Designing a nanobody against RNA 2',3'-cyclic phosphodiesterase

The target is a bacterial RNA 2',3'-cyclic phosphodiesterase: MQPKAMNLQPEKAMPRLFIALPMPEEAQVALEPLCVGLPGVHWTPVDDFHLTLRFIGEVDHATFYEIGEFLSSVVAPPFELRLAGLGVFPPRGLPHTLWAGLEEGCHQHLMALRRRIERVLREAGVPPERRNFVPHVTLGRLTSASPEPRFAAWFARRALFRSIAFPVSAFNLYSSQLRPEGALHLLEASYDFVSGVMERA

The starting nanobody, numbered sequentially along its chain: QLQLVESGGGLVQAGGSLRLSCTASGSTVNMGWFRQGPGKEREFVAVIYRGFGSPYYVDSVKGRFTISRDNAKNTLYLQMNSLKSEDTAVYYCAANNDYLNYLLNYWGKGTRVTVSS

Predicted starting complex, target first:
Amino acid sequence: MQPKAMNLQPEKAMPRLFIALPMPEEAQVALEPLCVGLPGVHWTPVDDFHLTLRFIGEVDHATFYEIGEFLSSVVAPPFELRLAGLGVFPPRGLPHTLWAGLEEGCHQHLMALRRRIERVLREAGVPPERRNFVPHVTLGRLTSASPEPRFAAWFARRALFRSIAFPVSAFNLYSSQLRPEGALHLLEASYDFVSGVMERA
Amino acid sequence: QLQLVESGGGLVQAGGSLRLSCTASGSTVNMGWFRQGPGKEREFVAVIYRGFGSPYYVDSVKGRFTISRDNAKNTLYLQMNSLKSEDTAVYYCAANNDYLNYLLNYWGKGTRVTVSS
């Protein structure tokens, strides 16, 4: 079996990896209009919206290649998601991250996929994730504290936010590189879902 | 399944007062009042979000309306004073039981408020 094709350009530093679902156009159309009306927020560019399944962090090149190959063994059917609601991290104190959440009831296929990915990563020598998984799409980062009333107003006006359902048909492996202009996310591999298969827990 | 029941709506003269109540069937985290006037989109009126220290009001009701909650009784109140014809609407109680997401996903059936001039 041949390994999945990888970027042939040599990496000069240890790649910093994460696995995510890119947000398709249907989701981008729902998210982009939310990204206004709060001063002090650095909004995520529309093409960068994603739902992170697993942050891996820095790995050496041998582990990077093994992760890419092992991920090709993840088999899952296409499924739908729907975004619903807005939140912040941390949920108390000074927020740093503004996000869109997932509709309750959309989680079963996502969690099955995430469990399969975690199993495969363990086989590739990646330590298990210890933090609770809270599915979300980051809308922006706060660079300074916003006044509490402006924040509450922003959420109250969007209390009904809900996207249409949208398909997800692949997950991606990205590397992240710090640049003077900010983080650059490079698509390293894409893994298509396969119609007609049963999900395994 | 969280259920919300509003009461206290009715017909009132401009300048009058009403107090709305909303009783939840279980514990809630975030709560608010919303309204929908004739031919208009549903809009927020007042909210109490757990992560913020004070209730927040839409500008058109500040100083006239007061939202409060009694956690022991699972009840949300809206005291409406100095009512105007523009306040005519169906008023909805909304809530959730989620500590992270601010989506208010449980809704009452509404109580009608009519302000006559």
């Amino acid at each position: 079996m041949q390994p999945k094709a990888m970027n042939l350009q040599p990496e000069k530093a240890m790649p910093r990896l994460f696995i995510a679902l890119p947000m398709p156009e249907e989701a981008q159309v729902a998210l982009e209009p939310l990204c206004v009306g709060l001063p002090g927020v650095h909004w995520t560019p529309v093409d960068d919206f994603h739902l992170t399944l697993r942050f891996i962090g820095e790995v050496d090149h041998a582990t990077f290649y093994e992760i890419g190959e092992f991920l090709s063994s993840v088999v899952a059917p296409p499924f739908e998601l729907r975004l619903a609601g807005l939140g912040v991290f941390p949920p108390r104190g000074l927020p740093h991250t503004l996000w869109a959440g997932l509709e309750e009831g959309c989680h079963q296929h996502l969690m099955a996929l995430r469990r399969r990915i975690e199993r495969v990563l363990r086989e590739a020598g990646v330590p298990p994730e210890r933090r609770n998984f809270v599915p979300h799409v980051t809308l922006g980062r706060l660079t300074s504290a916003s006044p509490e009333p402006r924040f509450a107003a922003w959420f109250a006006r969007r209390a009904l936010f809900r996207s249409i359902a949208f398909p997800v048909s692949a997950f991606n492996l990205y590397s992240s590189q710090l640049r003077p202009e900010g983080a650059l996310h490079l698509l390293e591999a894409s893994y298509d879902f396969v119609s007609g298969v049963m999900e395994r827990a | 399944q969280l259920q919300l029941v509003e009461s206290g709506g009715g017909l009132v003269q401009a300048g009058g007062s009403l107090r709305l109540s909303c009783t939840a069937s279980g514990s809630t985290v975030n709560m608010g009042w919303f309204r929908q006037g004739p031919g208009k989109e549903r809009e927020f009126v007042a909210v109490i979000y757990r992560g913020f220290g004070s209730p927040y009001y839409v500008d058109s009701v500040k100083g006239r309306f007061t939202i409060s909650r009694d956690n022991a009784k699972n009840t949300l109140y809206l005291q409406m004073n100095s009512l105007k014809s523009e306040d005519t609407a169906v008023y909805y109680c909304a809530a959730n039981n989620d500590y992270l997401n601010y989506l208010l996903n449980y809704w009452g059936k509404g109580t009608r408020v009519t302000v006559s001039s």

All structures and changes in binding here are computed predictions, and none has been checked by experiment.

Q: In the first round, does the F52T variant hold the target more tightly?

A: Seemingly not; its predicted grip stays similar. The binder's F52 rests against target residues E148, F151, A152 and F155 in a helical stretch. The smaller threonine makes no lasting contact, and the binder docks differently. That new arrangement may offset the loss of the ring. The starting design remains the running best.

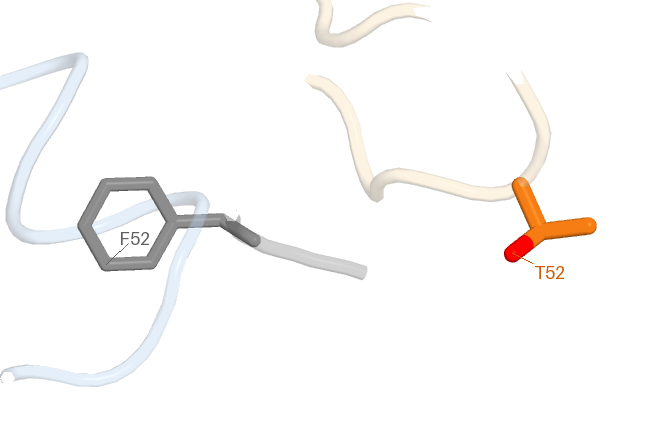
F52T, with the old binder laid onto the new pose, the old side chain gray and the new one orange; target residues, blue in close-ups, are too distant to appear here. Here and below, any dashes link polar atoms that lie close in one sampled model; the text follows the consensus of the predictions, so the two can differ.

Q: If S54Y were the only difference from the running best, would binding remain the same?

A: Yes, it is predicted to stay about level. The binder's S54 only grazes target E148. Tyrosine reaches target P149, and binder Y49 picks up target A152, but these extra contacts bring no clear benefit. Serine stays.

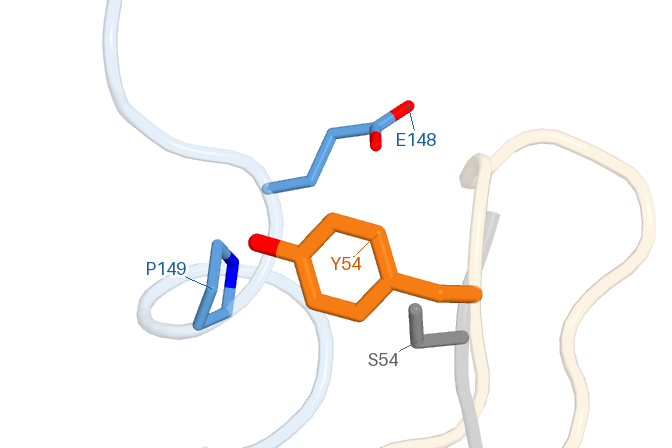
S54Y beside target E148 and P149.

Q: If we introduce N101K, should we expect the binder to improve?

A: No, expect a decline. The binder's N101 hydrogen-bonds to the backbone of target A84 and L86 and lies against G85 and W99, all in strands. Lysine keeps the W99 contact but bonds to the backbone of target L102 instead. Elsewhere, binder Y102 gains target V88, while binder V47 loses target A156. The short amide probably fits the strand backbone better than a long, charged chain, and N101 is retained.

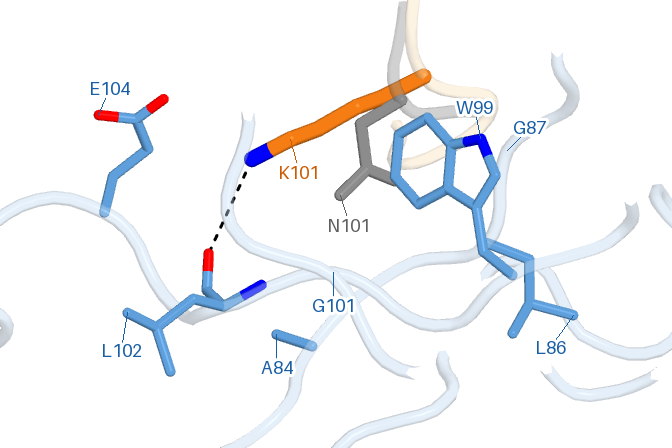
N101K among target A84, L86, W99 and L102.

Q: Does Y102V improve complementarity at the interface?

A: No, predicted binding worsens sharply. The binder's Y102 forms a backbone-to-backbone hydrogen bond with target L86 and presses against target L86 and F155. With valine, the binder cannot be placed reliably. Valine has the same backbone groups, so the missing ring, which links a target strand and helix, is the likely cause. The swap is dropped.

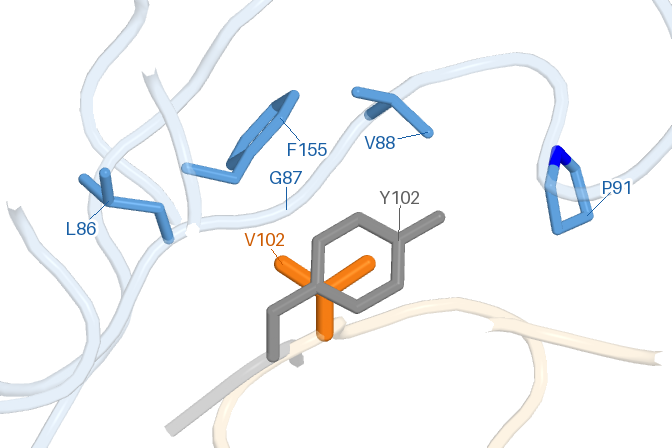
Y102V with target L86, G87, V88 and F155.

Q: L100K would impair recognition of the target: true or false?

A: True, recognition is predicted to suffer. The binder's L100 nestles among target P91, W99 and V134. The lysine variant has no dependable placement to inspect, but a charge plausibly suits this nonpolar patch poorly. Leucine stays.

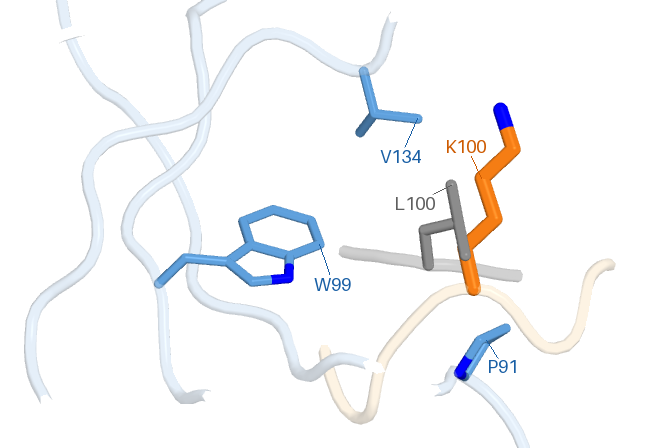
L100K with target P91, W99 and V134.

Q: Should R50G be avoided?

A: Yes, computed binding drops steeply. The binder's R50 lies against target R92, putting two positive charges close together. Glycine removes that repulsion, yet leaves the binder's position uncertain. Losing the whole side chain may cost useful packing or make the loop too flexible, and the running best is unchanged.

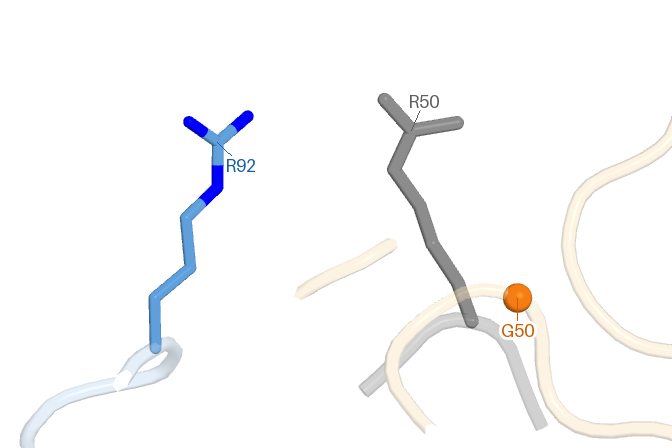
R50G next to target R92.

Q: Does the Y56V variant hold the target more tightly?

A: Seemingly yes; its predicted grip tightens. Valine touches the same target residues as tyrosine, A152 and A153, so the differences lie nearby. Binder Y49 gains contact with target A152 and hydrogen bonds to the backbone of target F155 and A156, while binder R50 no longer holds its charge near target R92. The smaller side chain may let the binder settle better against the helix. Y56V joins the running best.

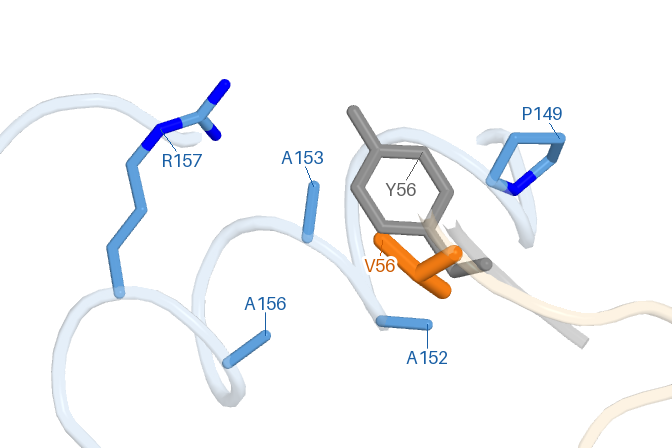
Y56V facing target A152, A153 and A156.

Q: With D98N as the only change from the running best, would binding remain the same?

A: Yes, the prediction is much the same. Neither aspartate nor asparagine keeps contact with the target here, which may be why the charge matters little. Target A156 trades a contact with binder V47 for one with binder V56. The swap is not kept.

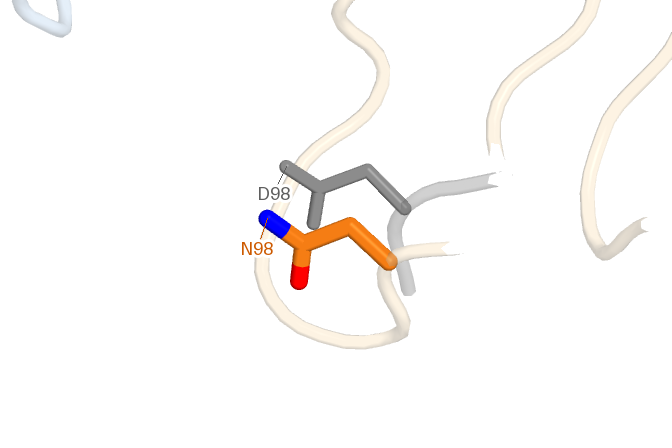
D98N, with no target residue near enough to draw.

Q: If we introduce F52S, should we expect an improvement?

A: No, expect a large decline. Serine keeps none of the ring's contacts with the target helix, and the binder shifts. Binder L100 loses target W99 and V134, and binder N101 loses its hydrogen bond to target A84. Threonine was tolerated here, but before Y56V and in a different docking, so the ring seems important to this particular arrangement. F52 stays.

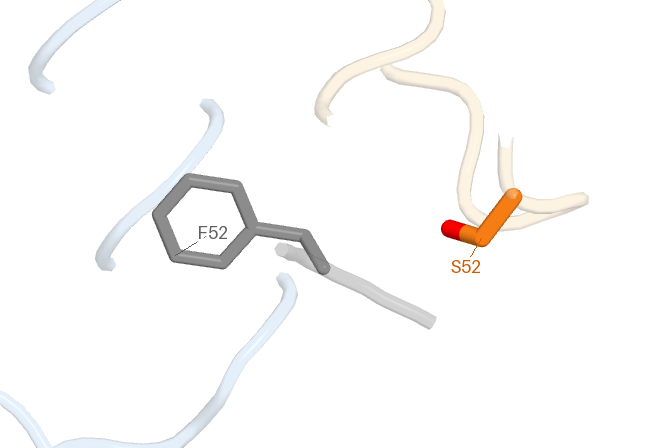
F52S, with the old binder laid onto the new pose and no target residue in range.

Q: Does N101V make the interface more complementary?

A: No, modelled binding worsens. Valine still touches target W99, but its side chain cannot hydrogen-bond to target A84 and L86. Binder F34, Y99 and Y102 gain contacts with target L160, R92 and V88 respectively, without making up the difference. As in the N101K round, the lost hydrogen bonds are the likely cost, and asparagine is kept.

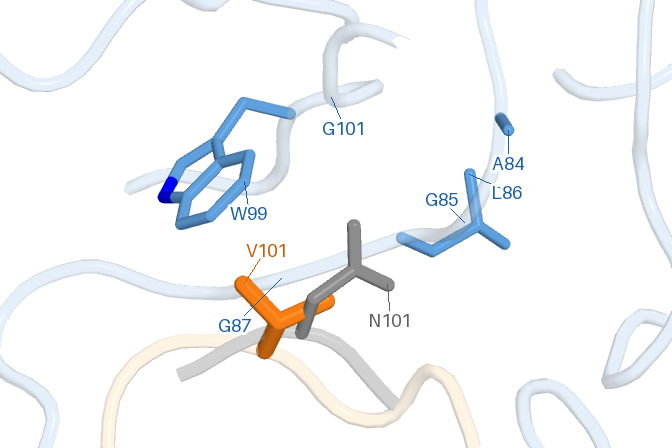
N101V among target A84, G85, L86 and W99.

Q: L103V would impair recognition of the target: true or false?

A: True, and the predicted loss is large. The binder's L103 lies over target A84 and G85, whereas valine only brushes target L86. The binder shifts, and its Y49 loses both a hydrogen bond to target F155 and its packing against F155 and A156. Leucine's extra reach appears to help seat the binder, so it stays.

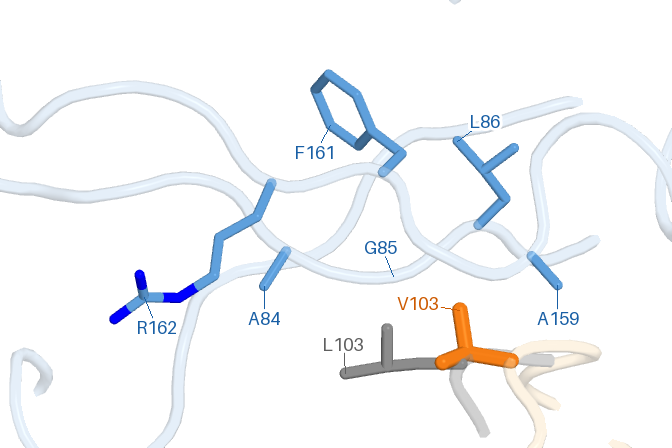
L103V near target A84, G85 and L86.

Q: Should R50W be avoided?

A: No, it boosts predicted binding. In the running best, the binder's R50 has no stable contact with the target. Tryptophan lies against P91 and R92 in a target loop. A broad, uncharged ring can cover proline and arginine without repulsion, which may explain why it helps where glycine hurts. R50W is carried forward with Y56V.

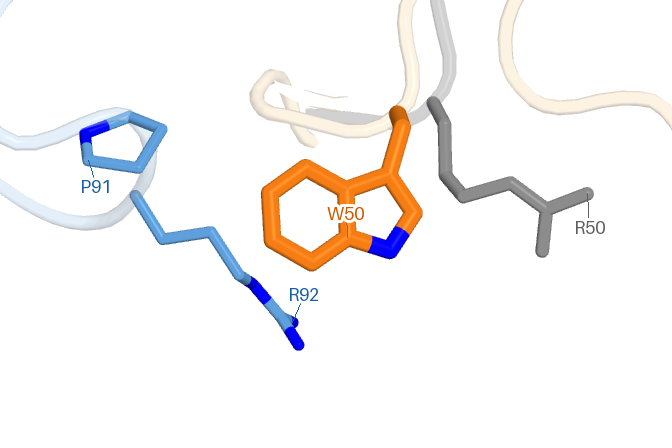
R50W beside target P91 and R92.

Q: Does the Y102D variant hold the target more tightly?

A: Seemingly not; its predicted grip loosens greatly. The binder's Y102 pairs with the backbone of target L86 and leans on target F155, while the aspartate variant finds no trustworthy docking. Both a small nonpolar residue and a small charged one fare badly here, suggesting that the large ring matters. Y102 stays.

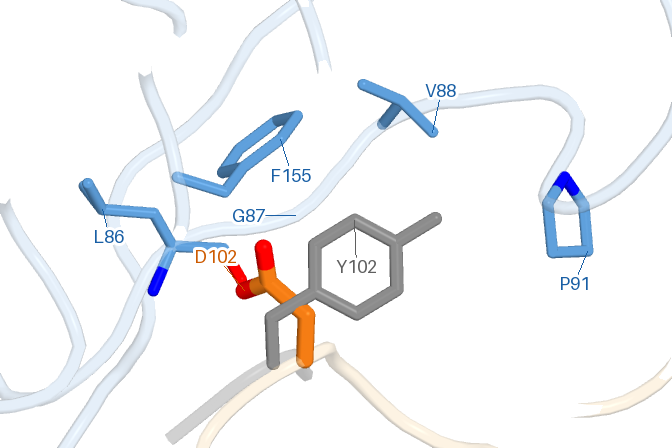
Y102D laid onto the earlier design's pose, with target L86, G87, V88 and F155.

Q: If G53R were the only difference from the running best, would binding remain the same?

A: Yes, no meaningful change is expected. The binder's G53 hydrogen-bonds to target E148 through its backbone, and arginine does likewise. Despite the opposite charges, no salt bridge appears, so the new side chain seems to add little. Glycine is retained.

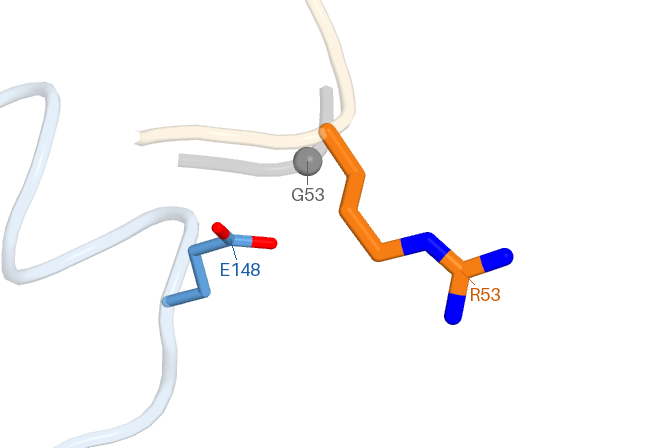
G53R next to target E148.

Q: If we introduce F52D, should we expect the binder to improve?

A: No, expect a steep decline. Aspartate loses the ring's contacts with target E148, F151, A152 and F155 and forms no lasting ones of its own. As with serine, lost packing is the probable cause, and a negative charge may also be unwelcome near E148. The swap is set aside.

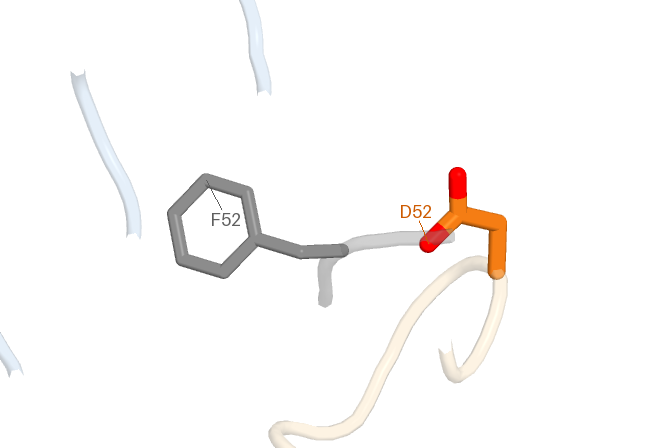
F52D, with the old binder laid onto the new pose and no target residue close enough to show.

Q: Does G51N improve complementarity at the interface?

A: Yes, predicted binding improves. The binder's G51 only skims target P91, R92 and E148. Asparagine forms a hydrogen bond to the backbone of target P91, and binder Y102 gains contact with target G87. The amide probably adds a tether to the same loop that binder W50 covers. G51N joins the running best.

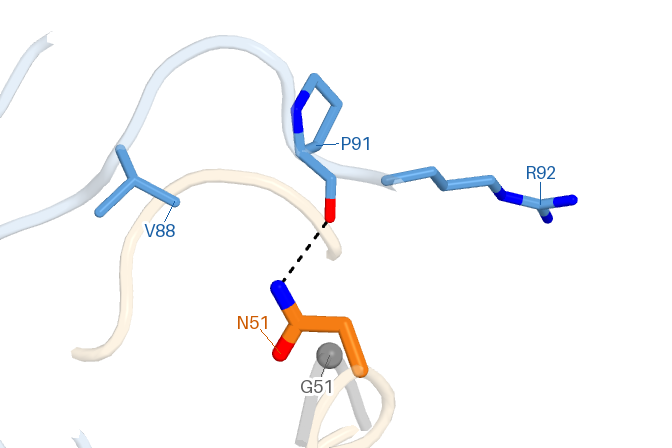
G51N with target V88, P91 and R92.

The best design overall combines R50W, G51N and Y56V, and is predicted to bind far better than the start: QLQLVESGGGLVQAGGSLRLSCTASGSTVNMGWFRQGPGKEREFVAVIYWNFGSPVYVDSVKGRFTISRDNAKNTLYLQMNSLKSEDTAVYYCAANNDYLNYLLNYWGKGTRVTVSS

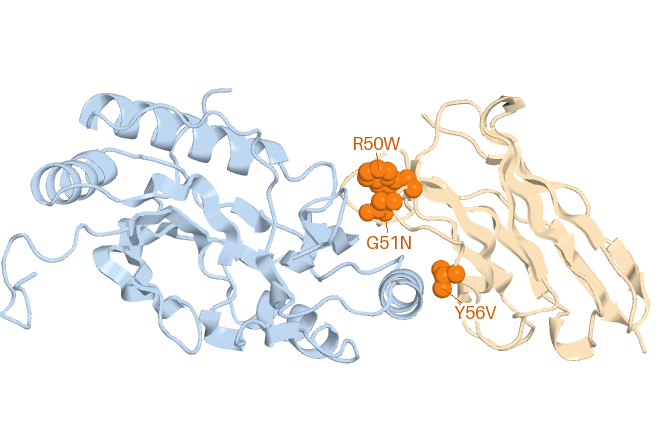
The final complex, with the target pale blue, the binder pale orange and the side chains changed by R50W, G51N and Y56V as orange spheres.

The predictions favor a binder that engages the target's strands, a helix and the loop at P91 together. On the strand side, they favor a nonpolar L100 against target P91, W99 and V134, the amide of N101 bonded to the backbone of target A84 and L86, an aromatic Y102 spanning target L86 and F155, and the full reach of L103 over target A84 and G85. Along the helix, they favor the binder's F52 ring and a compact V56, with Y49 bonded to the target backbone. At the loop, they favor a broad, neutral ring at binder position 50 and a hydrogen-bonding amide at 51. Binder F34, F44, V47, L104 and W107 extend the interface across target A156 to L160, though no round tests them.

The predictions weigh against glycine at binder position 50, serine or aspartate at 52, lysine at 100, lysine or valine at 101, and smaller side chains at 102 or 103. The swaps tried at 53, 54 and 98 make little computed difference, so an added contact or a changed charge is not enough on its own.